Researcher: The target is a 4Fe-4S dicluster domain-containing protein from a Euryarchaeota archaeon, possibly just one domain of it: MSETKIEGSAYPEIDADECKGCRRCIVACPRKLLRLAPKVNRKGFTPAEYIGEGCTGCAICFYNCPEPYAIAIHDNRKGKA

The starting design is a minibinder of 74 residues: GPPPSSKNIEDFRAFTEDVKAVLRAGEGEEAARRILEKYAERNDAMRESAERLRSGDKIIAESFRAFVRRVAAQ

Folding the sequences together gives this model.
């Protein structure tokens, strides 16, 4: 059985000050890896945040986010040498 | 801790702007998929998404279609 999880290979990067707390990414993530942050941002919104583990890099959260600069997916395997 | 965000944020932003441009030129979702494939050549996170979209993954396909419609309306 091949393991499809890639520990530390990807994570969603969420800019707290660009996020307006619409929760679309939280609802959309099929692995439920996002939650509302405990503090509001500078504009008074409660942004989404990553729980810190489990991301596979599918980018569904990005596709569902209406803020163009709030989410990017980061891949930790970029050092192909 | 995660690395500084500037490169990946720039790639995702540039991808969105390129999709917006082709939609404004009157092209459709197929053109947006070609742009995704272009970015996937140098961004492993976009490569994963592109492969799953090509293989018919329904959740990613619905998410990508919603993204295209939203960007077209801007």

Where do they meet?

Modeller: The target offers a largely hydrophobic patch, including Ile60, Phe62, Tyr63, Ala72 and Ile73, with charged residues such as Glu13 and Asp75 nearby. The binder covers it with helices 1, 3 and 4. All the structures and binding effects here are computed predictions, with no laboratory measurement behind them. From here on, residues are the binder's unless marked as the target's.

Researcher: The first mutant changes asparagine 8 to glutamine, phenylalanine 12 to glutamate and isoleucine 60 to threonine. In helix 1, Asn8 hydrogen-bonds to the target's Ile73 backbone and Phe12 rests on target Phe62, Ala72 and Ile73. In helix 4, Ile60 meets target Cys58 and Ile60.

Modeller: Predicted binding is far weaker, and no reliable bound arrangement emerges. Putting a charge against a hydrophobic patch is a plausible cause, but the three changes cannot be separated.

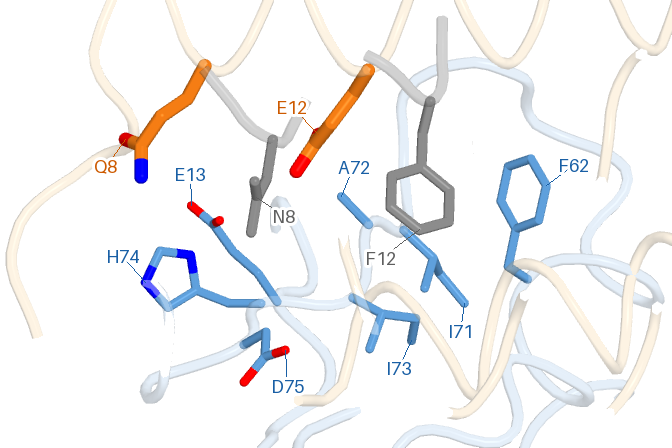
Phenylalanine 12 to glutamate and asparagine 8 to glutamine, overlaid on the earlier pose, with old side chains gray, new ones orange, and target residues including Phe62 and Ile73 blue. The close-ups each come from a single predicted structure, whose polar contacts are dashed; some don't hold up in repeat predictions, and the text doesn't count them.

Researcher: What about isoleucine 59 to glutamate? Ile59, in helix 4, leans on the target's Ile60.

Modeller: That is predicted to be neutral, so the starting design remains the incumbent, the best so far. Glu59 only grazes target Pro30 and Ile60, suggesting that the original contact contributes little.

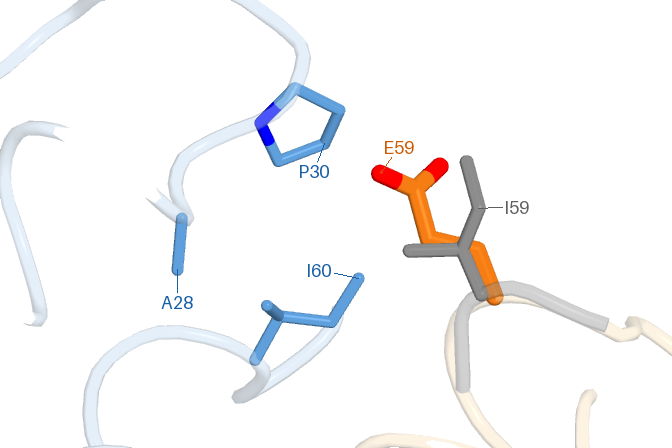
Isoleucine 59 to glutamate, with target Ala28, Pro30 and Ile60.

Researcher: In helix 3, Ala45 sits against target Ile73. How does alanine 45 to proline fare?

Modeller: It is inferior by the score. Pro45 keeps that contact and reaches target Gly57 and Asp75, while Glu48 and Ser49 also gain contacts. The cost may come from fitting a larger residue, poorly suited to a helix, into a tight spot.

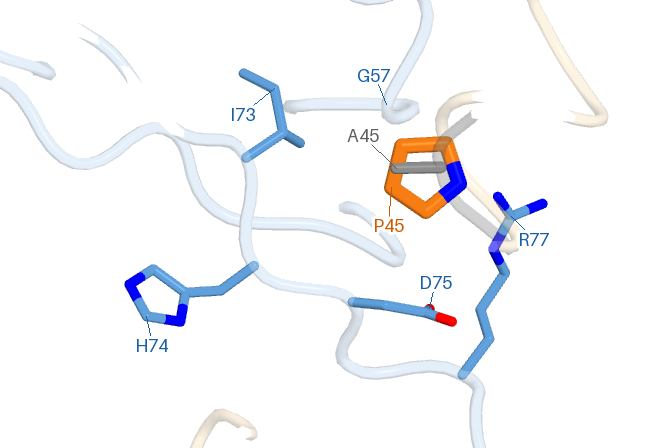
Alanine 45 to proline, beside target Gly57, Ile73 and Asp75.

Researcher: Arg70, in helix 4, hydrogen-bonds to the backbone of target Tyr63 and Cys65 and touches target Pro66, close to the target's similarly charged Arg24. What does arginine 70 to valine do?

Modeller: This mutant is expected to be a weaker binder. Val70 retains only the contact with target Pro66. In this design, the hydrogen bonds seem to be worth more than relief from charge repulsion.

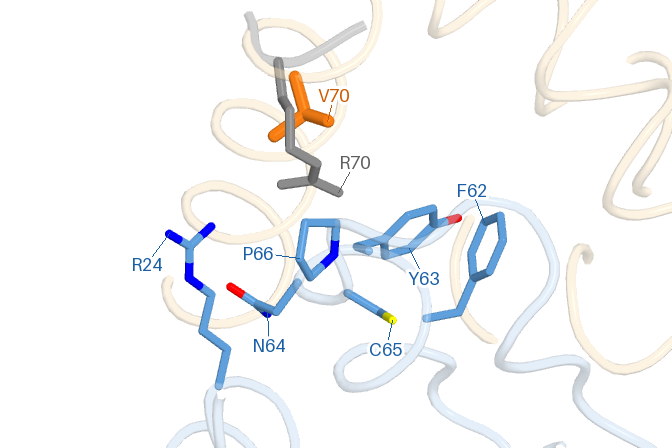
Arginine 70 to valine, with target Arg24, Tyr63, Cys65 and Pro66.

Researcher: Take proline 3 to leucine, phenylalanine 12 to valine and arginine 13 to isoleucine together. Pro3 lies in a loop with no lasting target contact, Phe12 covers the hydrophobic patch, and neighbouring Arg13 lies against target Tyr69.

Modeller: The combination is predicted to be strongly deleterious. The binder shifts: Val12 meets target Ala59, Phe62, Tyr63 and Ile73, Ile13 meets target Ile73 and Asp75, and Ile9 leaves target Ala72. The phenylalanine ring may help set the binder's position, though its role is not isolated.

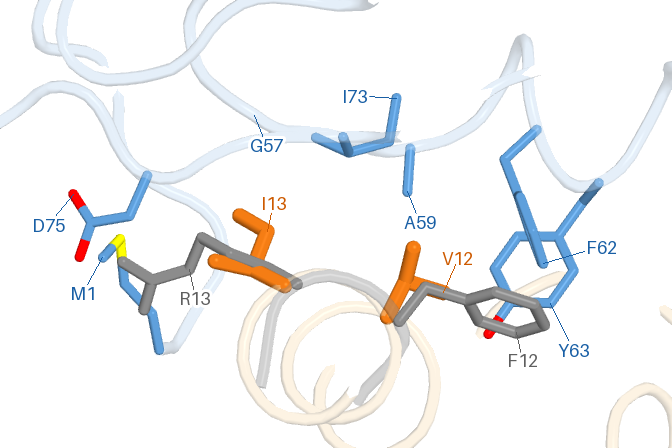
Phenylalanine 12 to valine and arginine 13 to isoleucine, with the old binder overlaid on the new pose near target Phe62, Ile73 and Asp75.

Researcher: Another mutant combines proline 3 to phenylalanine, phenylalanine 12 to isoleucine and serine 49 to methionine. Ser49, in helix 3, touches and hydrogen-bonds to target Tyr63.

Modeller: By the score it is far inferior, and its placement is too uncertain to describe contacts. Losing Phe12 is again a suspect, even with a hydrophobic replacement, but the other changes may contribute.

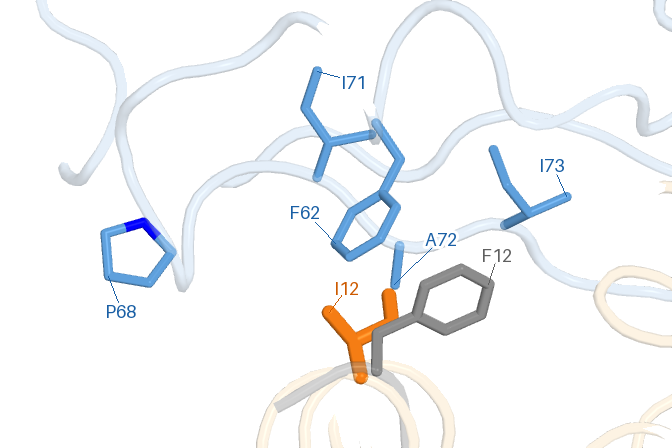
Phenylalanine 12 to isoleucine, overlaid on the earlier pose by target Phe62, Ala72 and Ile73.

Researcher: And arginine 70 to lysine, which keeps the positive charge where arginine bonds to the target's backbone?

Modeller: Predicted binding is weaker. Lys70 still touches target Pro66 and bonds to the backbone of target Cys65, but the bond to target Tyr63 goes. Lysine's amine probably cannot span the backbone as arginine's broad guanidinium group does.

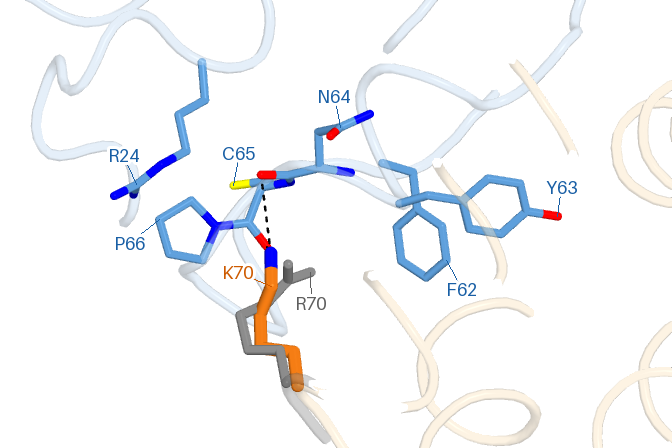
Arginine 70 to lysine, near target Tyr63, Cys65 and Pro66.

Researcher: Next come aspartate 44 to tyrosine, isoleucine 60 to threonine and phenylalanine 64 to leucine. Asp44, in helix 3, brushes target Asp75 and Arg77. In helix 4, Ile60 meets target Cys58 and Ile60, and Phe64 rests on target Tyr63.

Modeller: A much weaker binder is expected, with no dependable docked position. Shrinking two hydrophobic side chains may undermine the packing of helix 4, although Tyr44 could also be responsible.

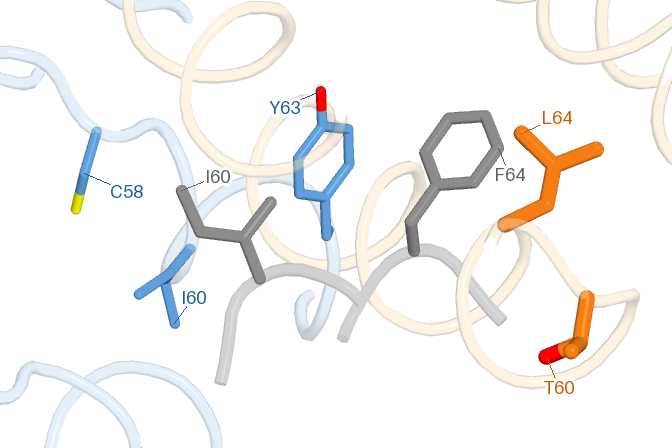
Isoleucine 60 to threonine and phenylalanine 64 to leucine, overlaid on the earlier pose with target Cys58, Ile60 and Tyr63.

Researcher: What happens with arginine 70 to histidine, at the contact with the target's Tyr63 and Cys65 backbone?

Modeller: It is predicted to be strongly deleterious. The binder cannot be placed with confidence. A short, rigid ring may miss those backbone groups, but that does not explain why it fares so poorly beside valine.

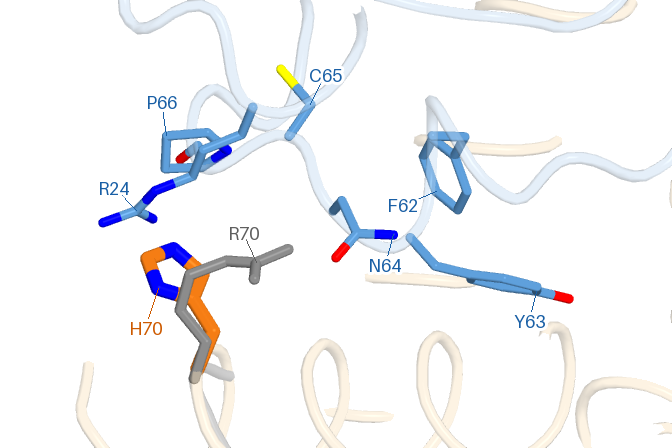
Arginine 70 to histidine, overlaid on the earlier pose near target Tyr63, Cys65 and Pro66.

Researcher: Phe67, in helix 4, presses against target Phe62 and Tyr63. What of phenylalanine 67 to alanine?

Modeller: Predicted binding is weaker. Ala67 reaches only target Tyr63, and a new bond from Ser49 to the target's Cys58 backbone does not compensate. Covering both target rings probably takes a large side chain.

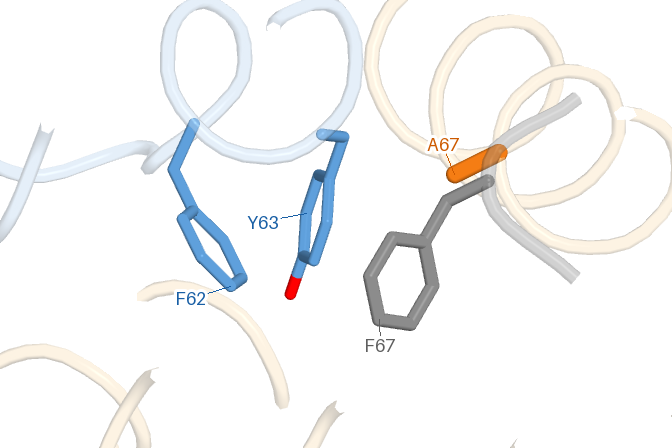
Phenylalanine 67 to alanine, facing target Phe62 and Tyr63.

Researcher: How about aspartate 44 to asparagine, where the aspartate only skims target Asp75 and Arg77?

Modeller: This is predicted to be beneficial, and the mutant replaces the starting design as the incumbent. Asn44 settles against target Asp75 and hydrogen-bonds to its backbone. The amide likely helps by removing repulsion between acids and supplying a hydrogen-bond donor.

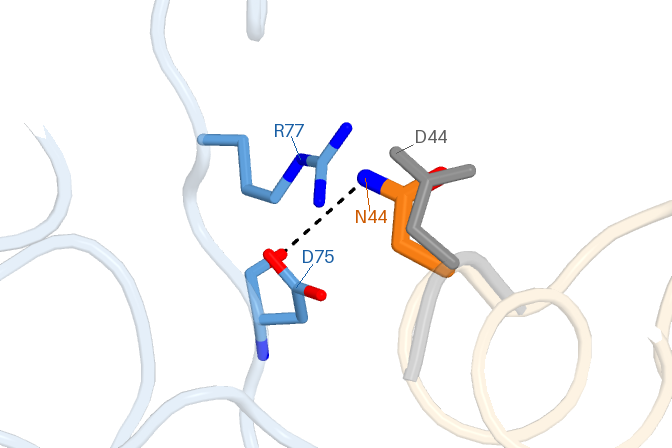
Aspartate 44 to asparagine, with target Asp75 and Arg77.

Researcher: With Asn44 in place, Ile59 still leans on target Ile60. What does isoleucine 59 to glutamate do now?

Modeller: Predicted binding is essentially unchanged, and the change is not kept. Glu59 again makes only glancing contact with target Pro30 and Ile60, as might suit a position at the rim.

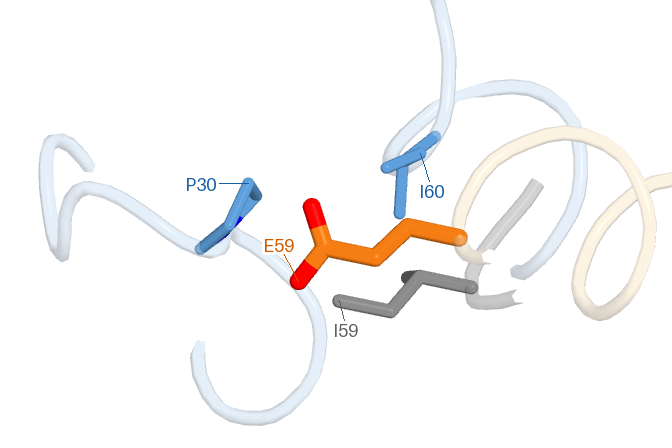
Isoleucine 59 to glutamate, beside target Pro30 and Ile60.

Researcher: In the incumbent, Ile9 of helix 1 lies against target Glu13. And isoleucine 9 to serine?

Modeller: It is predicted to be neutral, so Ile9 stays. Ser9 hydrogen-bonds to target Glu13, while Asn8 loses its bond to the target's Ile73 backbone and Glu48 its salt bridge to target Arg77. Gains and losses may cancel.

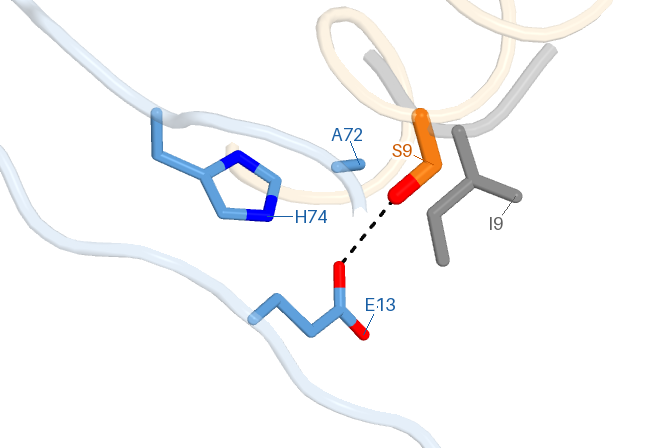
Isoleucine 9 to serine, with target Glu13, Ala72 and His74.

Researcher: Back where Ala45 meets target Ile73, what about alanine 45 to valine?

Modeller: The mutant is inferior to the incumbent by the score. Val45 adds contacts with target Gly57 and Asp75, but Asn44 loses its bond to the target's Asp75 backbone. As with proline, extra bulk seems to disturb a close fit.

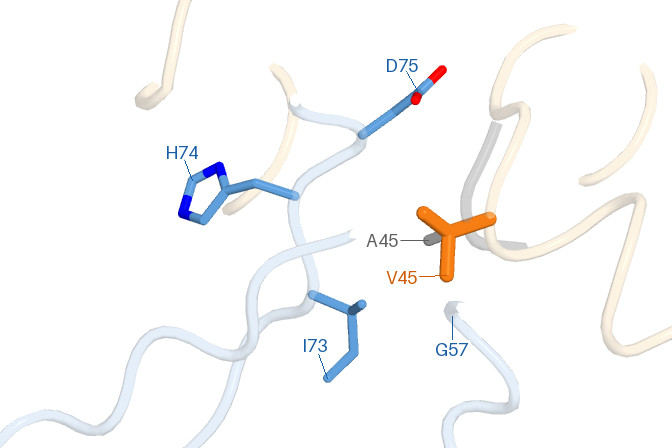
Alanine 45 to valine, near target Gly57, Ile73 and Asp75.

Researcher: Consider arginine 13 to asparagine, leucine 36 to alanine and isoleucine 60 to threonine. Arg13 rests on target Tyr69, Leu36 in helix 2 just reaches target Tyr63, and Ile60 meets the target's Ile60.

Modeller: Predicted binding is far weaker, with no trustworthy arrangement of the complex. Every mutant carrying Thr60 fares this way, hinting that the position needs a hydrophobic residue, but each has other changes too.

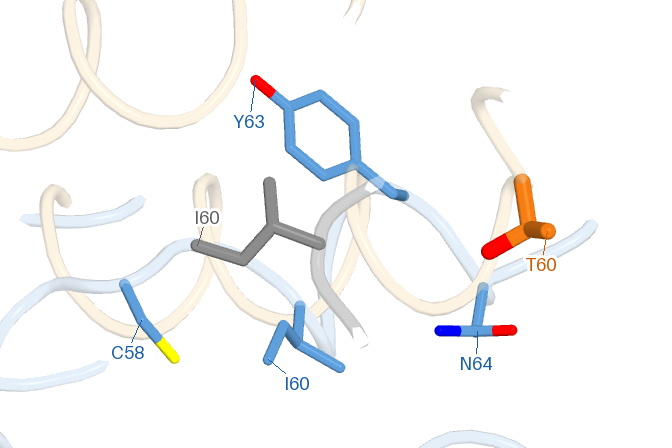
Isoleucine 60 to threonine, overlaid on the earlier pose by target Cys58, Ile60 and Tyr63.

Researcher: Now consider glutamate 48 to methionine, serine 49 to leucine and phenylalanine 67 to tyrosine. Glu48, in helix 3, touches target Gly57 and pairs with target Arg77. Ser49 bonds to target Tyr63, and Phe67 covers target Phe62 and Tyr63.

Modeller: This mutant is expected to be a stronger binder and becomes the incumbent. Met48 lies against target Asp75, Leu49 meets target Ala59, and Tyr67 keeps the aromatic contacts. Elsewhere, Arg13 gains a salt bridge to target Asp15 and a bond to the target's Tyr69 backbone, and Ala45 reaches target His74, while Asn44 and Arg52 give up some contact. Better hydrophobic packing may seat the binder more snugly, but this mutant alone cannot assign credit.

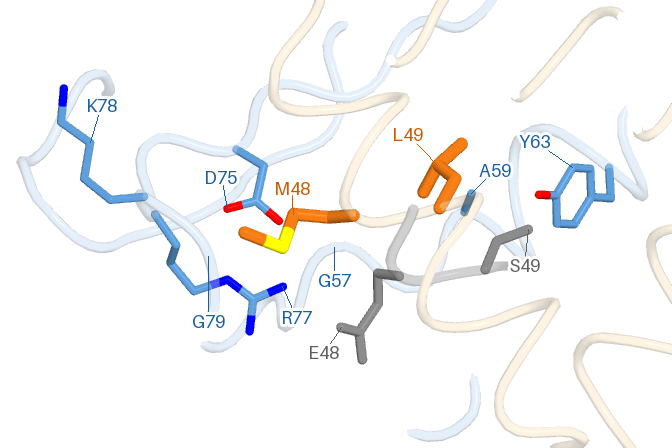
Glutamate 48 to methionine and serine 49 to leucine, with target Gly57, Ala59, Tyr63 and Asp75.

Researcher: What if only the residue against target Ala59 reverts, leucine 49 to serine?

Modeller: That is predicted to be strongly deleterious. Ser49 regains its bond to target Tyr63, but Arg13 loses its new interactions and Glu17 its bond to target Tyr69. So Leu49 matters alongside Met48 and Tyr67, perhaps because its packing also positions helix 1.

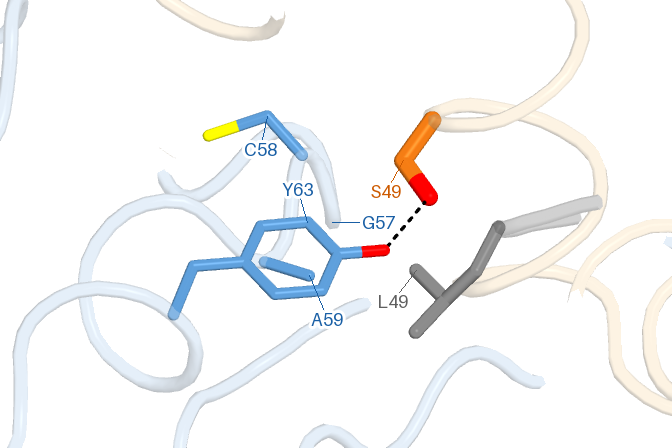
Leucine 49 to serine, beside target Ala59 and Tyr63.

Researcher: In this incumbent, Arg70 bonds to the target's Tyr63 backbone and touches target Asn64 and Pro66, still near target Arg24. How does arginine 70 to asparagine fare?

Modeller: It is about level by the score, and Arg70 stays. Asn70 scarcely reaches target Tyr63. This interface may depend less on position 70, though asparagine is untested in the starting design, so residue and background cannot be disentangled.

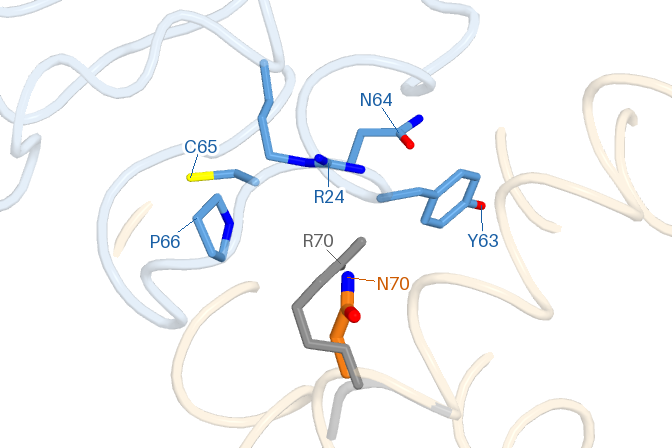
Arginine 70 to asparagine, with target Arg24, Tyr63, Asn64 and Pro66.

Researcher: And glutamate 41 to arginine? Glu41, in helix 2, makes no consistent contact with the target.

Modeller: The change is predicted to be neutral and is not carried forward. Arg41 makes no stable contact either, which probably explains why reversing the charge is tolerated. Arg70 regains its bond to the target's Cys65 backbone without evident benefit.

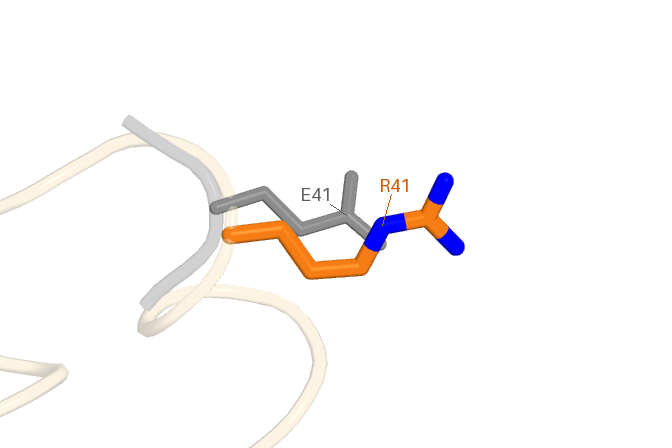
Glutamate 41 to arginine, with no target residue near enough to draw.

Researcher: Which design is best overall?

Modeller: The one carrying aspartate 44 to asparagine, glutamate 48 to methionine, serine 49 to leucine and phenylalanine 67 to tyrosine. Its interface is confidently modelled, and its predicted binding is stronger than the starting design's: GPPPSSKNIEDFRAFTEDVKAVLRAGEGEEAARRILEKYAERNNAMRMLAERLRSGDKIIAESFRAYVRRVAAQ

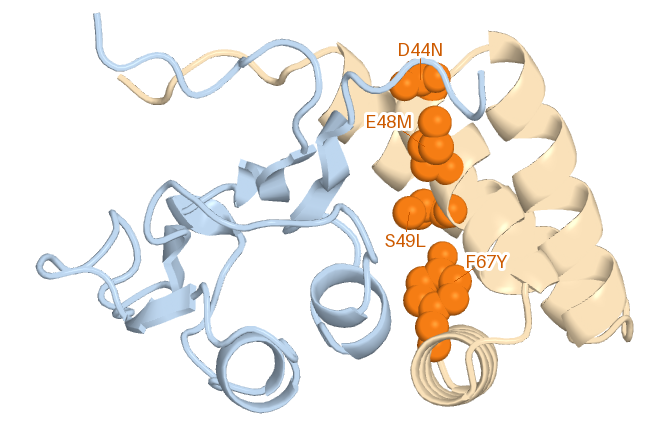
The final complex, with the target pale blue, the binder pale orange and side chains that differ from the start as orange spheres.

Researcher: So what does this target want from a binder?

Modeller: The predictions favor hydrophobic cover for its central patch, with polar partners around the edge. The clearest evidence supports leucine at 49 against target Ala59, an aromatic ring at 67 across target Phe62 and Tyr63, a small alanine at 45 against target Ile73, and a neutral amide at 44 beside target Asp75. They also favor keeping Phe12, Arg13, Ile60 and Phe64, although that evidence, like the case for Met48, comes only from combined changes.

Arginine is the safest choice at 70, with asparagine tolerated in the final design, and positions 9, 41 and 59 accept the polar or charged replacements tried. The predictions argue against enlarging residue 45, trimming the central hydrophobic side chains or making them polar, and assuming that an added contact is an improvement.